Designing a minibinder for a Bacteroidota HD/PDEase domain-containing protein

Target sequence: MDFKNLELHILSFLKENLSDKLLYHNLQHSIDVAYFTEFIGKKENCTSLEITLLKTAALLHDSGFIKQYFHNEKYAIEFARQLLPDFDYHTNEIEIISSIIASTEVKVTPTTHLQKILKDADYYNFGLKQYTTSAMALREEMEFYGTSYSAVEWKNVQIKFLEKHQYYTQAAISEWLETKKINLDKLKSSL

Starting binder sequence: MDDDDEEEERIMKEFYKFVKRMIARAREEKKKLKKKGNKDKVDDLEDIIDILYDLLNFYFWYILS

Predicted starting complex, target first:
């Protein structure tokens, strides 16, 4: 796996091709998820090889937003399968990465350790004090792509999403669950 | 975009619009019943509104899938 050159290629490709209307699902989001998947993966005792698979999946997982807003994970997988052979990724590594990307779909329950790690890292912002800033960016992005919420609707949708969401790994629970509960309590006590 | 994906997206968009309308109507009716002091019917509408927010959250999940 030539991760160094893959990373340079993906960062350049996403920078050039992601719409500037993607206020949440932007280049920085993919960089942050790659950072936090490595962070959680190390705390979960992943090998150097497993960390490379996770970071590769993280950088690619939102690449489907270049093609379309809805149902974009399948295009991220298609792009990964076309691209990764050029960077010395083998078929078994590509299938693992594809399975991890597929598991980032909101309603999919992760079944493997690597799937759980990336899925937890994809929701790192629920465990941060800056949650409100990230949520505002997502609301504004969704409005541009045709989904509008009133203040009351947006408050209640966030509450329902946070209540249904769970962290799967002990590392993510230790790091993020307490602040996530604080963020949820703040939403419930607001107007 | 796949033609089936486009049709699914249209159906889901209409569903989302319908759920928003039902929330708005239920909230307005709840406000009227609250002024009348009809506690039991206010509680029933609160339960209905909670279900409607679950459906609105289902659409939110759909968009992110």

Nothing here has been tested at the bench: all structures and all effects on binding are computed predictions.

Variant 1. The reference is the best design so far, for now the starting binder. With Y to F at position 53 and Y to H at position 62, both in its second helix, is it a stronger or weaker binder? Prediction: neither, about on par. F53 keeps the tyrosine's contacts with target E153 and N156 and exchanges K160 for V152, while position 62 shifts from target H71 to F70. Both side chains remain aromatic, which may explain the tie, and new polar contacts elsewhere bring no net benefit. The reference stays.

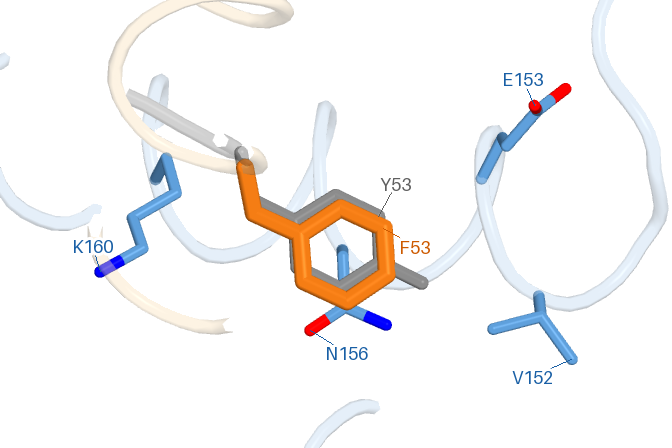
Y to F at binder position 53, near target V152, E153, N156 and K160, with the old side chain gray, the new one orange and target residues blue. These views use one predicted model apiece and draw its polar contacts as dashes; only those that persist from model to model count as bonds in the text.

Variant 2. Is binding gained or reduced with D to E at position 5, in the first helix, and W to E at position 61, in the second? Prediction: greatly reduced. In the reference, D5 forms a salt bridge with target K74, and W61 lies against target V106, K107, F161 and K164. The variant has no reliable bound structure, so its contacts are unknown. This design may depend on the tryptophan's broad surface, but the two mutations are not separated. Neither is kept.

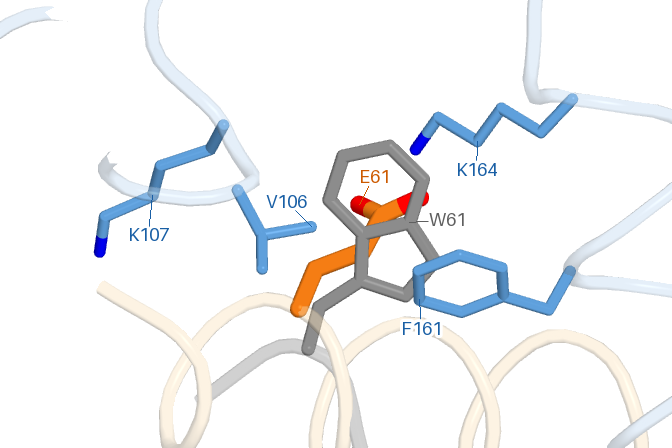
W to E at binder position 61, overlaid on the reference pose near target V106, K107, F161 and K164.

Variant 3. Imagine a binder that differs from the reference only by K to H at position 13 and F to V at position 60. How would its affinity compare? Prediction: roughly unchanged. K13, in the first helix, hydrogen-bonds to the backbone of target G146, which histidine only grazes. F60, in the second, sits among target L138, M142, Y149, W154, V157 and F161, and the smaller valine no longer reaches L138 or W154. Binder I63 gains a contact with target T147, but the contacts do not fully explain the tolerance. The reference stays.

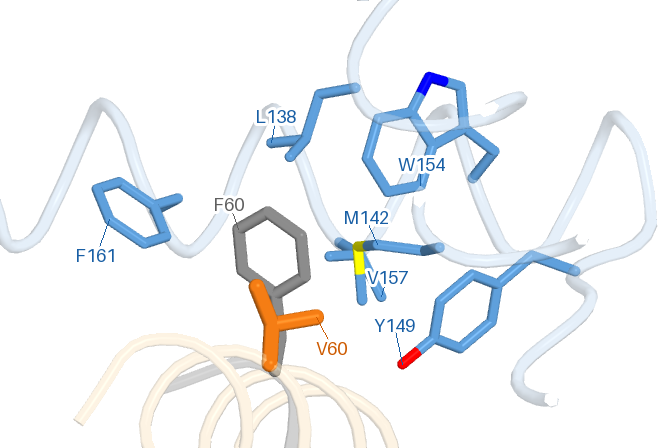
F to V at binder position 60, among target L138, M142, Y149, W154, V157 and F161.

Variant 4. True or false: Y to F at position 53, W to E at position 61 and I to V at position 63 together change binding very little. Prediction: false; binding deteriorates sharply. No dependable pose emerges. The mutations trim the second helix where it meets target E153, N156 and K160 (position 53), V106 and F161 (position 61), and Y69, F70 and M142 (position 63). Glutamate at 61 is shared with variant 2, which makes it a suspect in this background without isolating it. All are discarded.

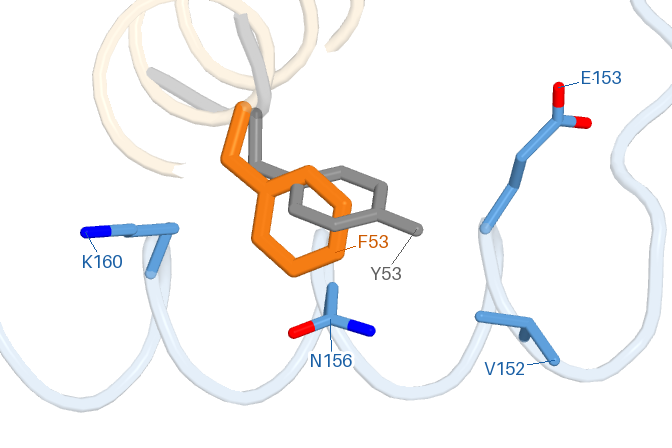
Y to F at binder position 53, overlaid on the reference pose near target V152, E153, N156 and K160.

Variant 5. Might a variant with E to W at position 9 and Y to N at position 59 bind more poorly? Prediction: yes, far more poorly. In the reference, E9 rests against target F70 and Y59 against target T147. The variant cannot be placed on the target with any certainty. Tryptophan may be too bulky beside F70, or asparagine too small to cover T147; either would fit. The reference stays.

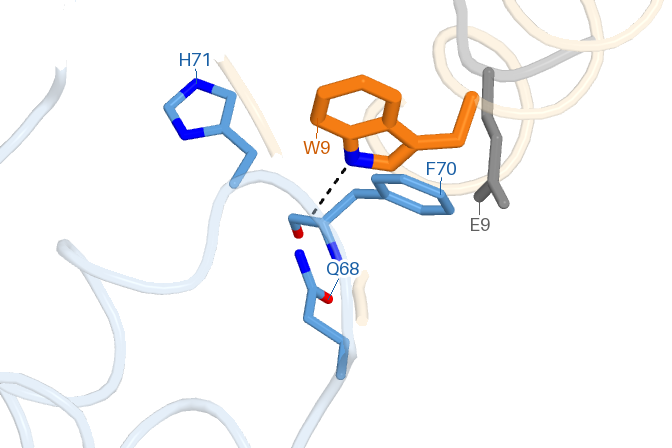
E to W at binder position 9, near target Q68, F70 and H71.

Variant 6. Is binding enhanced by D to Q at position 5 and L to N at position 56? Prediction: no, greatly diminished. Glutamine lacks the charge that pairs D5 with target K74. Asparagine puts a polar amide where L56, in the second helix, nestles against target Y149, E153 and V157. Both are plausible costs, but with no trustworthy pose they cannot be told apart. Neither is kept.

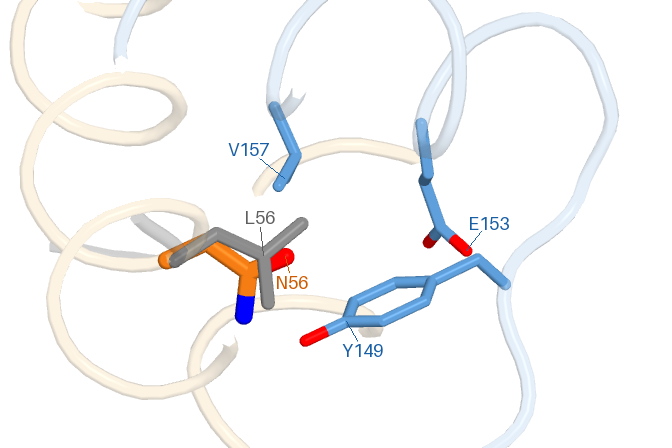
L to N at binder position 56, overlaid on the reference pose near target Y149, E153 and V157.

Variant 7. Is a variant with D to E at position 5 and N to L at position 57 a stronger or weaker binder than the reference? Prediction: much stronger. E5 preserves the salt bridge with target K74. N57 touches only target K160, whereas L57 also reaches F161 and K164. Leucine probably suits this patch because both the aromatic ring and the hydrocarbon stems of the lysines offer nonpolar surface, although its effect is not isolated. Nearby, binder L64 gains a contact with target Y69, while I63 loses F70. This variant becomes the reference.

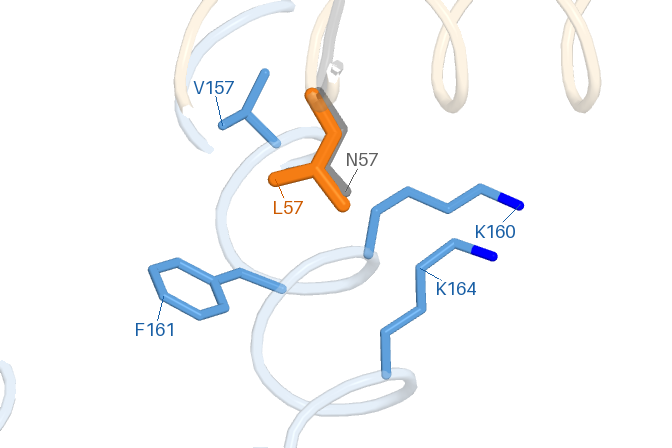
N to L at binder position 57, near target V157, K160, F161 and K164.

Variant 8. Is binding gained or reduced with E to N at position 9, Y to F at position 53 and I to V at position 63? Prediction: gained. N9 stays against target F70, and F53 against N156 and K160. V63 keeps target Y69 and M142 and recovers F70. Elsewhere, binder E5 and Y62 meet target H71, and binder R27 meets V152. The helices may settle more closely with these slightly smaller side chains, but no single mutation can take the credit. All three enter the reference.

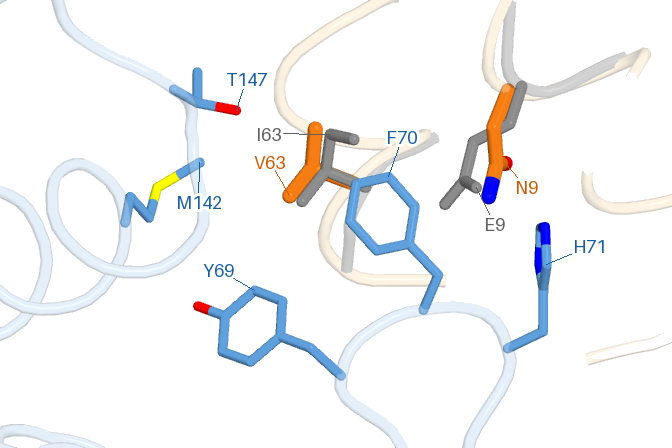
I to V at binder position 63 and E to N at position 9, near target Y69, F70, H71, M142 and T147.

Variant 9. Imagine changing only L to F at position 56. How would affinity compare with the reference? Prediction: much lower. Phenylalanine still touches target Y149 and E153 but loses V157. Binder D54 also loses a salt bridge with target K164, and L64 loses Y69 and L138, while a new hydrogen bond from binder E8 to target H71 fails to compensate. The rigid ring seems to fit leucine's place badly and disturb the rest of the helix. L56 stays.

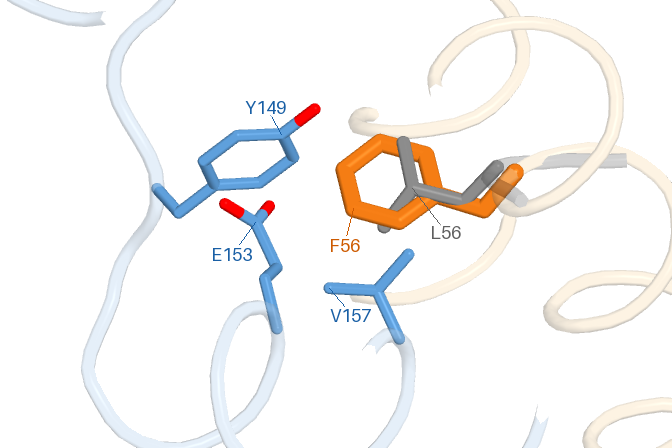
L to F at binder position 56, near target Y149, E153 and V157.

Variant 10. True or false: E to L at position 8, F to Y at position 53 and L to W at position 56 together change binding very little. Prediction: false; binding deteriorates badly, leaving no credible pose. E8 only brushes target H71 in the reference, and tyrosine at 53 is accommodated in earlier designs. The likeliest cause is therefore tryptophan against target Y149, E153 and V157, where even phenylalanine fares poorly. None is kept.

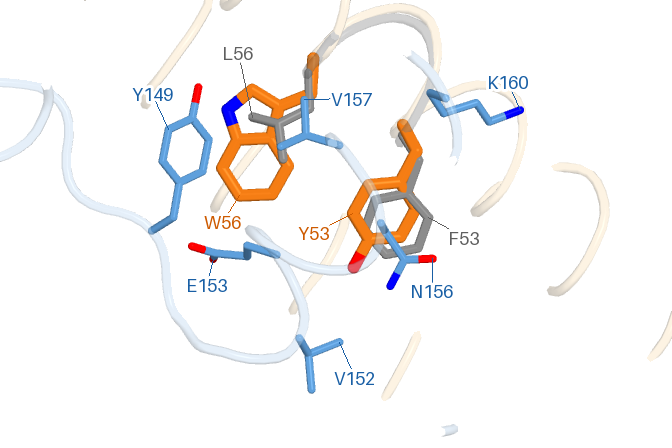
F to Y at binder position 53 and L to W at position 56, near target Y149, V152, E153, N156, V157 and K160.

Variant 11. Might F to I at position 60 be expected to weaken binding? Prediction: yes, poorer binding is expected. Isoleucine retains target M142, Y149 and V157 but loses L138, W154 and F161, suggesting an underfilled hydrophobic pocket. Size cannot be the whole story, since the smaller valine is tolerated in variant 3. That valine, however, keeps F161, comes with another mutation and sits in an earlier design. F60 stays.

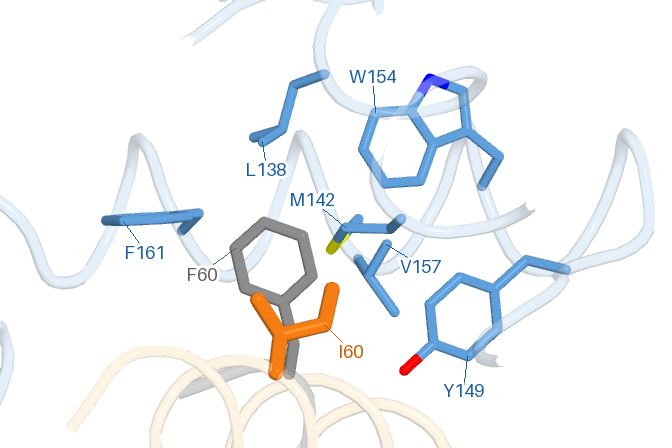
F to I at binder position 60, among target L138, M142, Y149, W154, V157 and F161.

Variant 12. Is binding enhanced by F to R at position 53? Prediction: no, severely diminished. The reference's ring lies against target N156 and K160, and with arginine the complex has no well-defined arrangement. Although target E153 is close, a positive charge here may be repelled by K160, and the flat surface that tyrosine or phenylalanine supplies is gone. F53 stays.

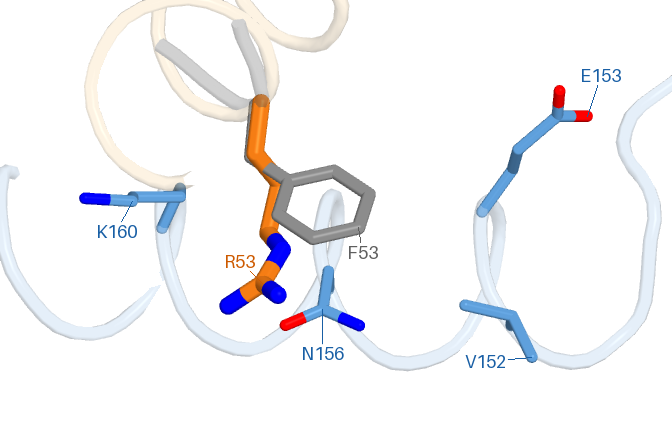
F to R at binder position 53, overlaid on the reference pose near target V152, E153, N156 and K160.

Variant 13. Do N to A at position 9, R to Q at position 27 and Y to A at position 62 make a stronger or weaker binder? Prediction: much weaker. A9 still touches target F70, but Q27, in the first helix, gives up arginine's contact with V152. Y62 covers target F70 and H71, whereas alanine scarcely reaches F70. Binder D54 and L64 also lose target K164 and Y69, respectively. Removing the ring is a plausible cause, though the mutations are not separated. The reference stays.

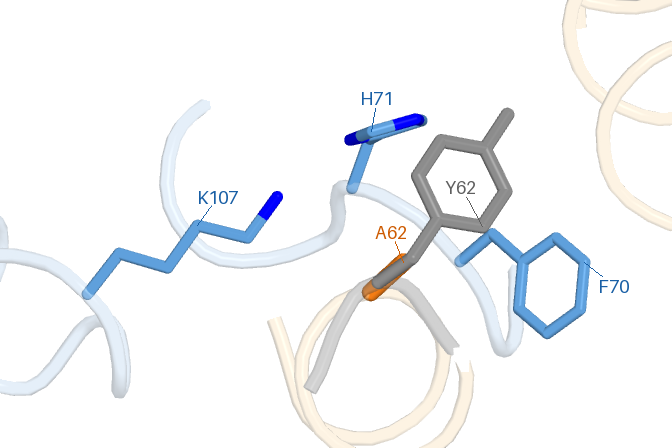
Y to A at binder position 62, near target F70, H71 and K107.

Variant 14. Is binding gained or reduced with V to R at position 63? Prediction: reduced. Arginine keeps target M142 and hydrogen-bonds to T147 and the backbone of Y145, but abandons Y69 and F70. Binder K13 loses its bond to target G146, and Y62 and L64 lose H71 and Y69, respectively. The new hydrogen bonds apparently do not repay the loss of a compact nonpolar fit. V63 stays.

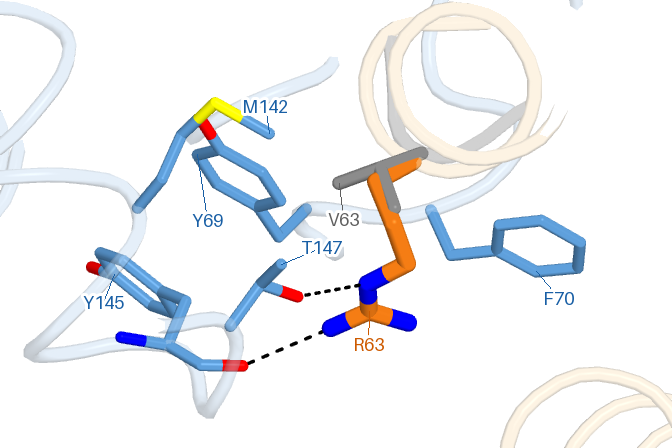
V to R at binder position 63, near target Y69, F70, M142, Y145 and T147.

Variant 15. Imagine the reference with M to D at position 1 and D to H at position 54. How would its affinity compare? Prediction: far lower, with no reliable bound structure. M1, at the binder's loop-like tip, makes only glancing contact with target Q68 and F70. D54 forms salt bridges with target K160 and K164, which a mostly neutral histidine cannot replace. That is the more likely cost, though it is not tested alone. Neither mutation is kept.

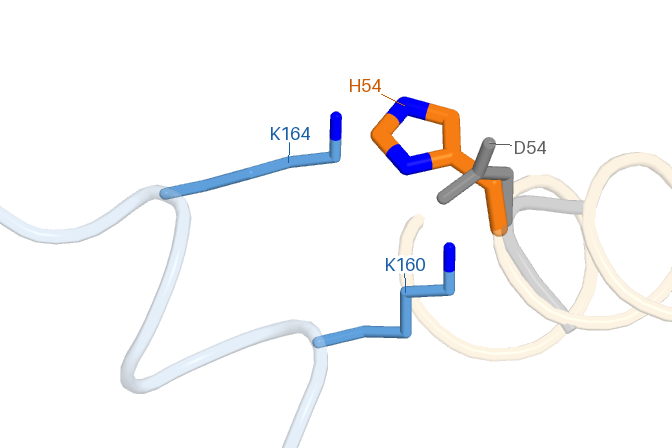
D to H at binder position 54, overlaid on the reference pose near target K160 and K164.

Variant 16. True or false: E to L at position 5 and Y to S at position 62 change binding very little. Prediction: false; binding falls steeply, and the pose becomes uncertain. E5 touches target H71 and pairs with K74, but leucine has no charge to offer. Serine is probably too small to replace Y62 against target F70 and H71. The result echoes variants 6 and 13, and either mutation could be responsible. The reference stays.

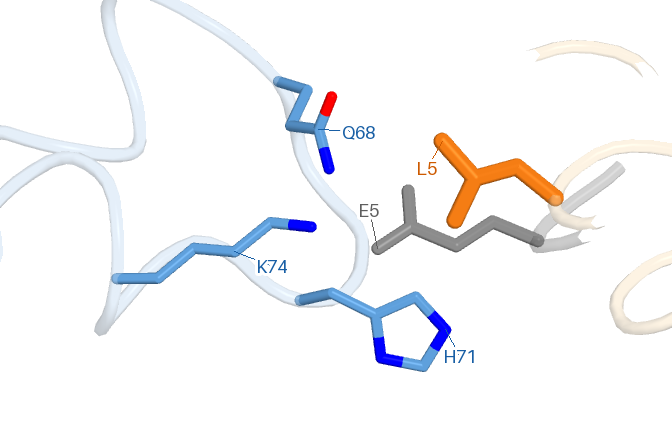
E to L at binder position 5, overlaid on the reference pose near target Q68, H71 and K74.

Variant 17. Might W to E at position 61, on its own, make the reference bind more poorly? Prediction: no; it should bind better. Glutamate gives up target F161 but keeps V106 and K164, reaches K107 and forms a salt bridge with K164. Binder D54 and L57 lose K164, and L64 loses target Y69. An acid suits the neighboring lysines, yet this same mutation is part of the poorly faring variants 2 and 4. One possible difference is that L57 now covers target F161, making the tryptophan dispensable. E61 is kept.

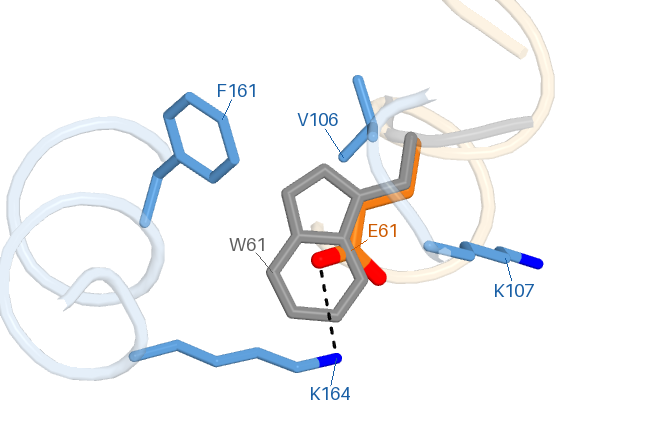
W to E at binder position 61, near target V106, K107, F161 and K164.

Variant 17 is the best design overall. It carries E5, N9, F53, L57, E61 and V63, has a confidently modelled interface, and is predicted to bind far better than the starting binder.

Final binder sequence: MDDDEEEENRIMKEFYKFVKRMIARAREEKKKLKKKGNKDKVDDLEDIIDILFDLLLFYFEYVLS

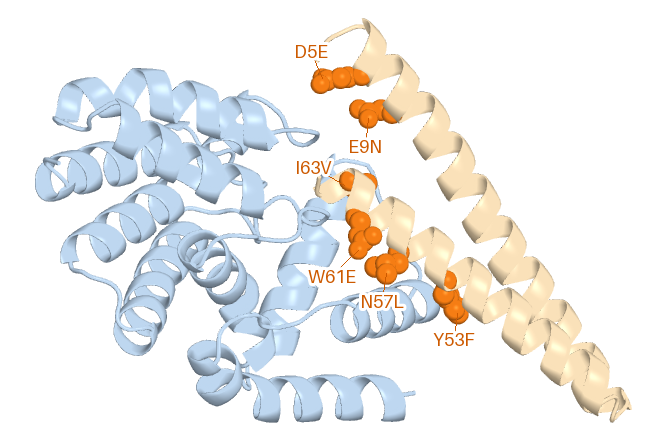
The final complex, with the target pale blue, the binder pale orange and side chains that differ from the start shown as orange spheres.

The predictions favor a nonpolar core on the binder's second helix: leucine at 56 against target Y149 and V157, leucine at 57 against K160 and F161, phenylalanine at 60 in the pocket lined by L138, M142 and W154, and compact valine at 63 against Y69, F70 and M142. Rings suit position 53 beside target N156 and position 62 beside F70 and H71.

Around that core, they favor acids facing the target's lysines: binder position 5 for K74, 50 and 54 for K160, and 61 for K164, the last seen to help only in a design already carrying L57 and the other retained mutations. Binder Y16, K20 and S65 also hydrogen-bond to the target in both the starting and final designs, but are never varied.

The predictions argue against phenylalanine at 56, isoleucine at 60 and arginine at 53 or 63. Less certainly, because these changes come only in combination, they disfavor asparagine or tryptophan at 56, small side chains at 62, and loss of the negative charge at 5 or 54.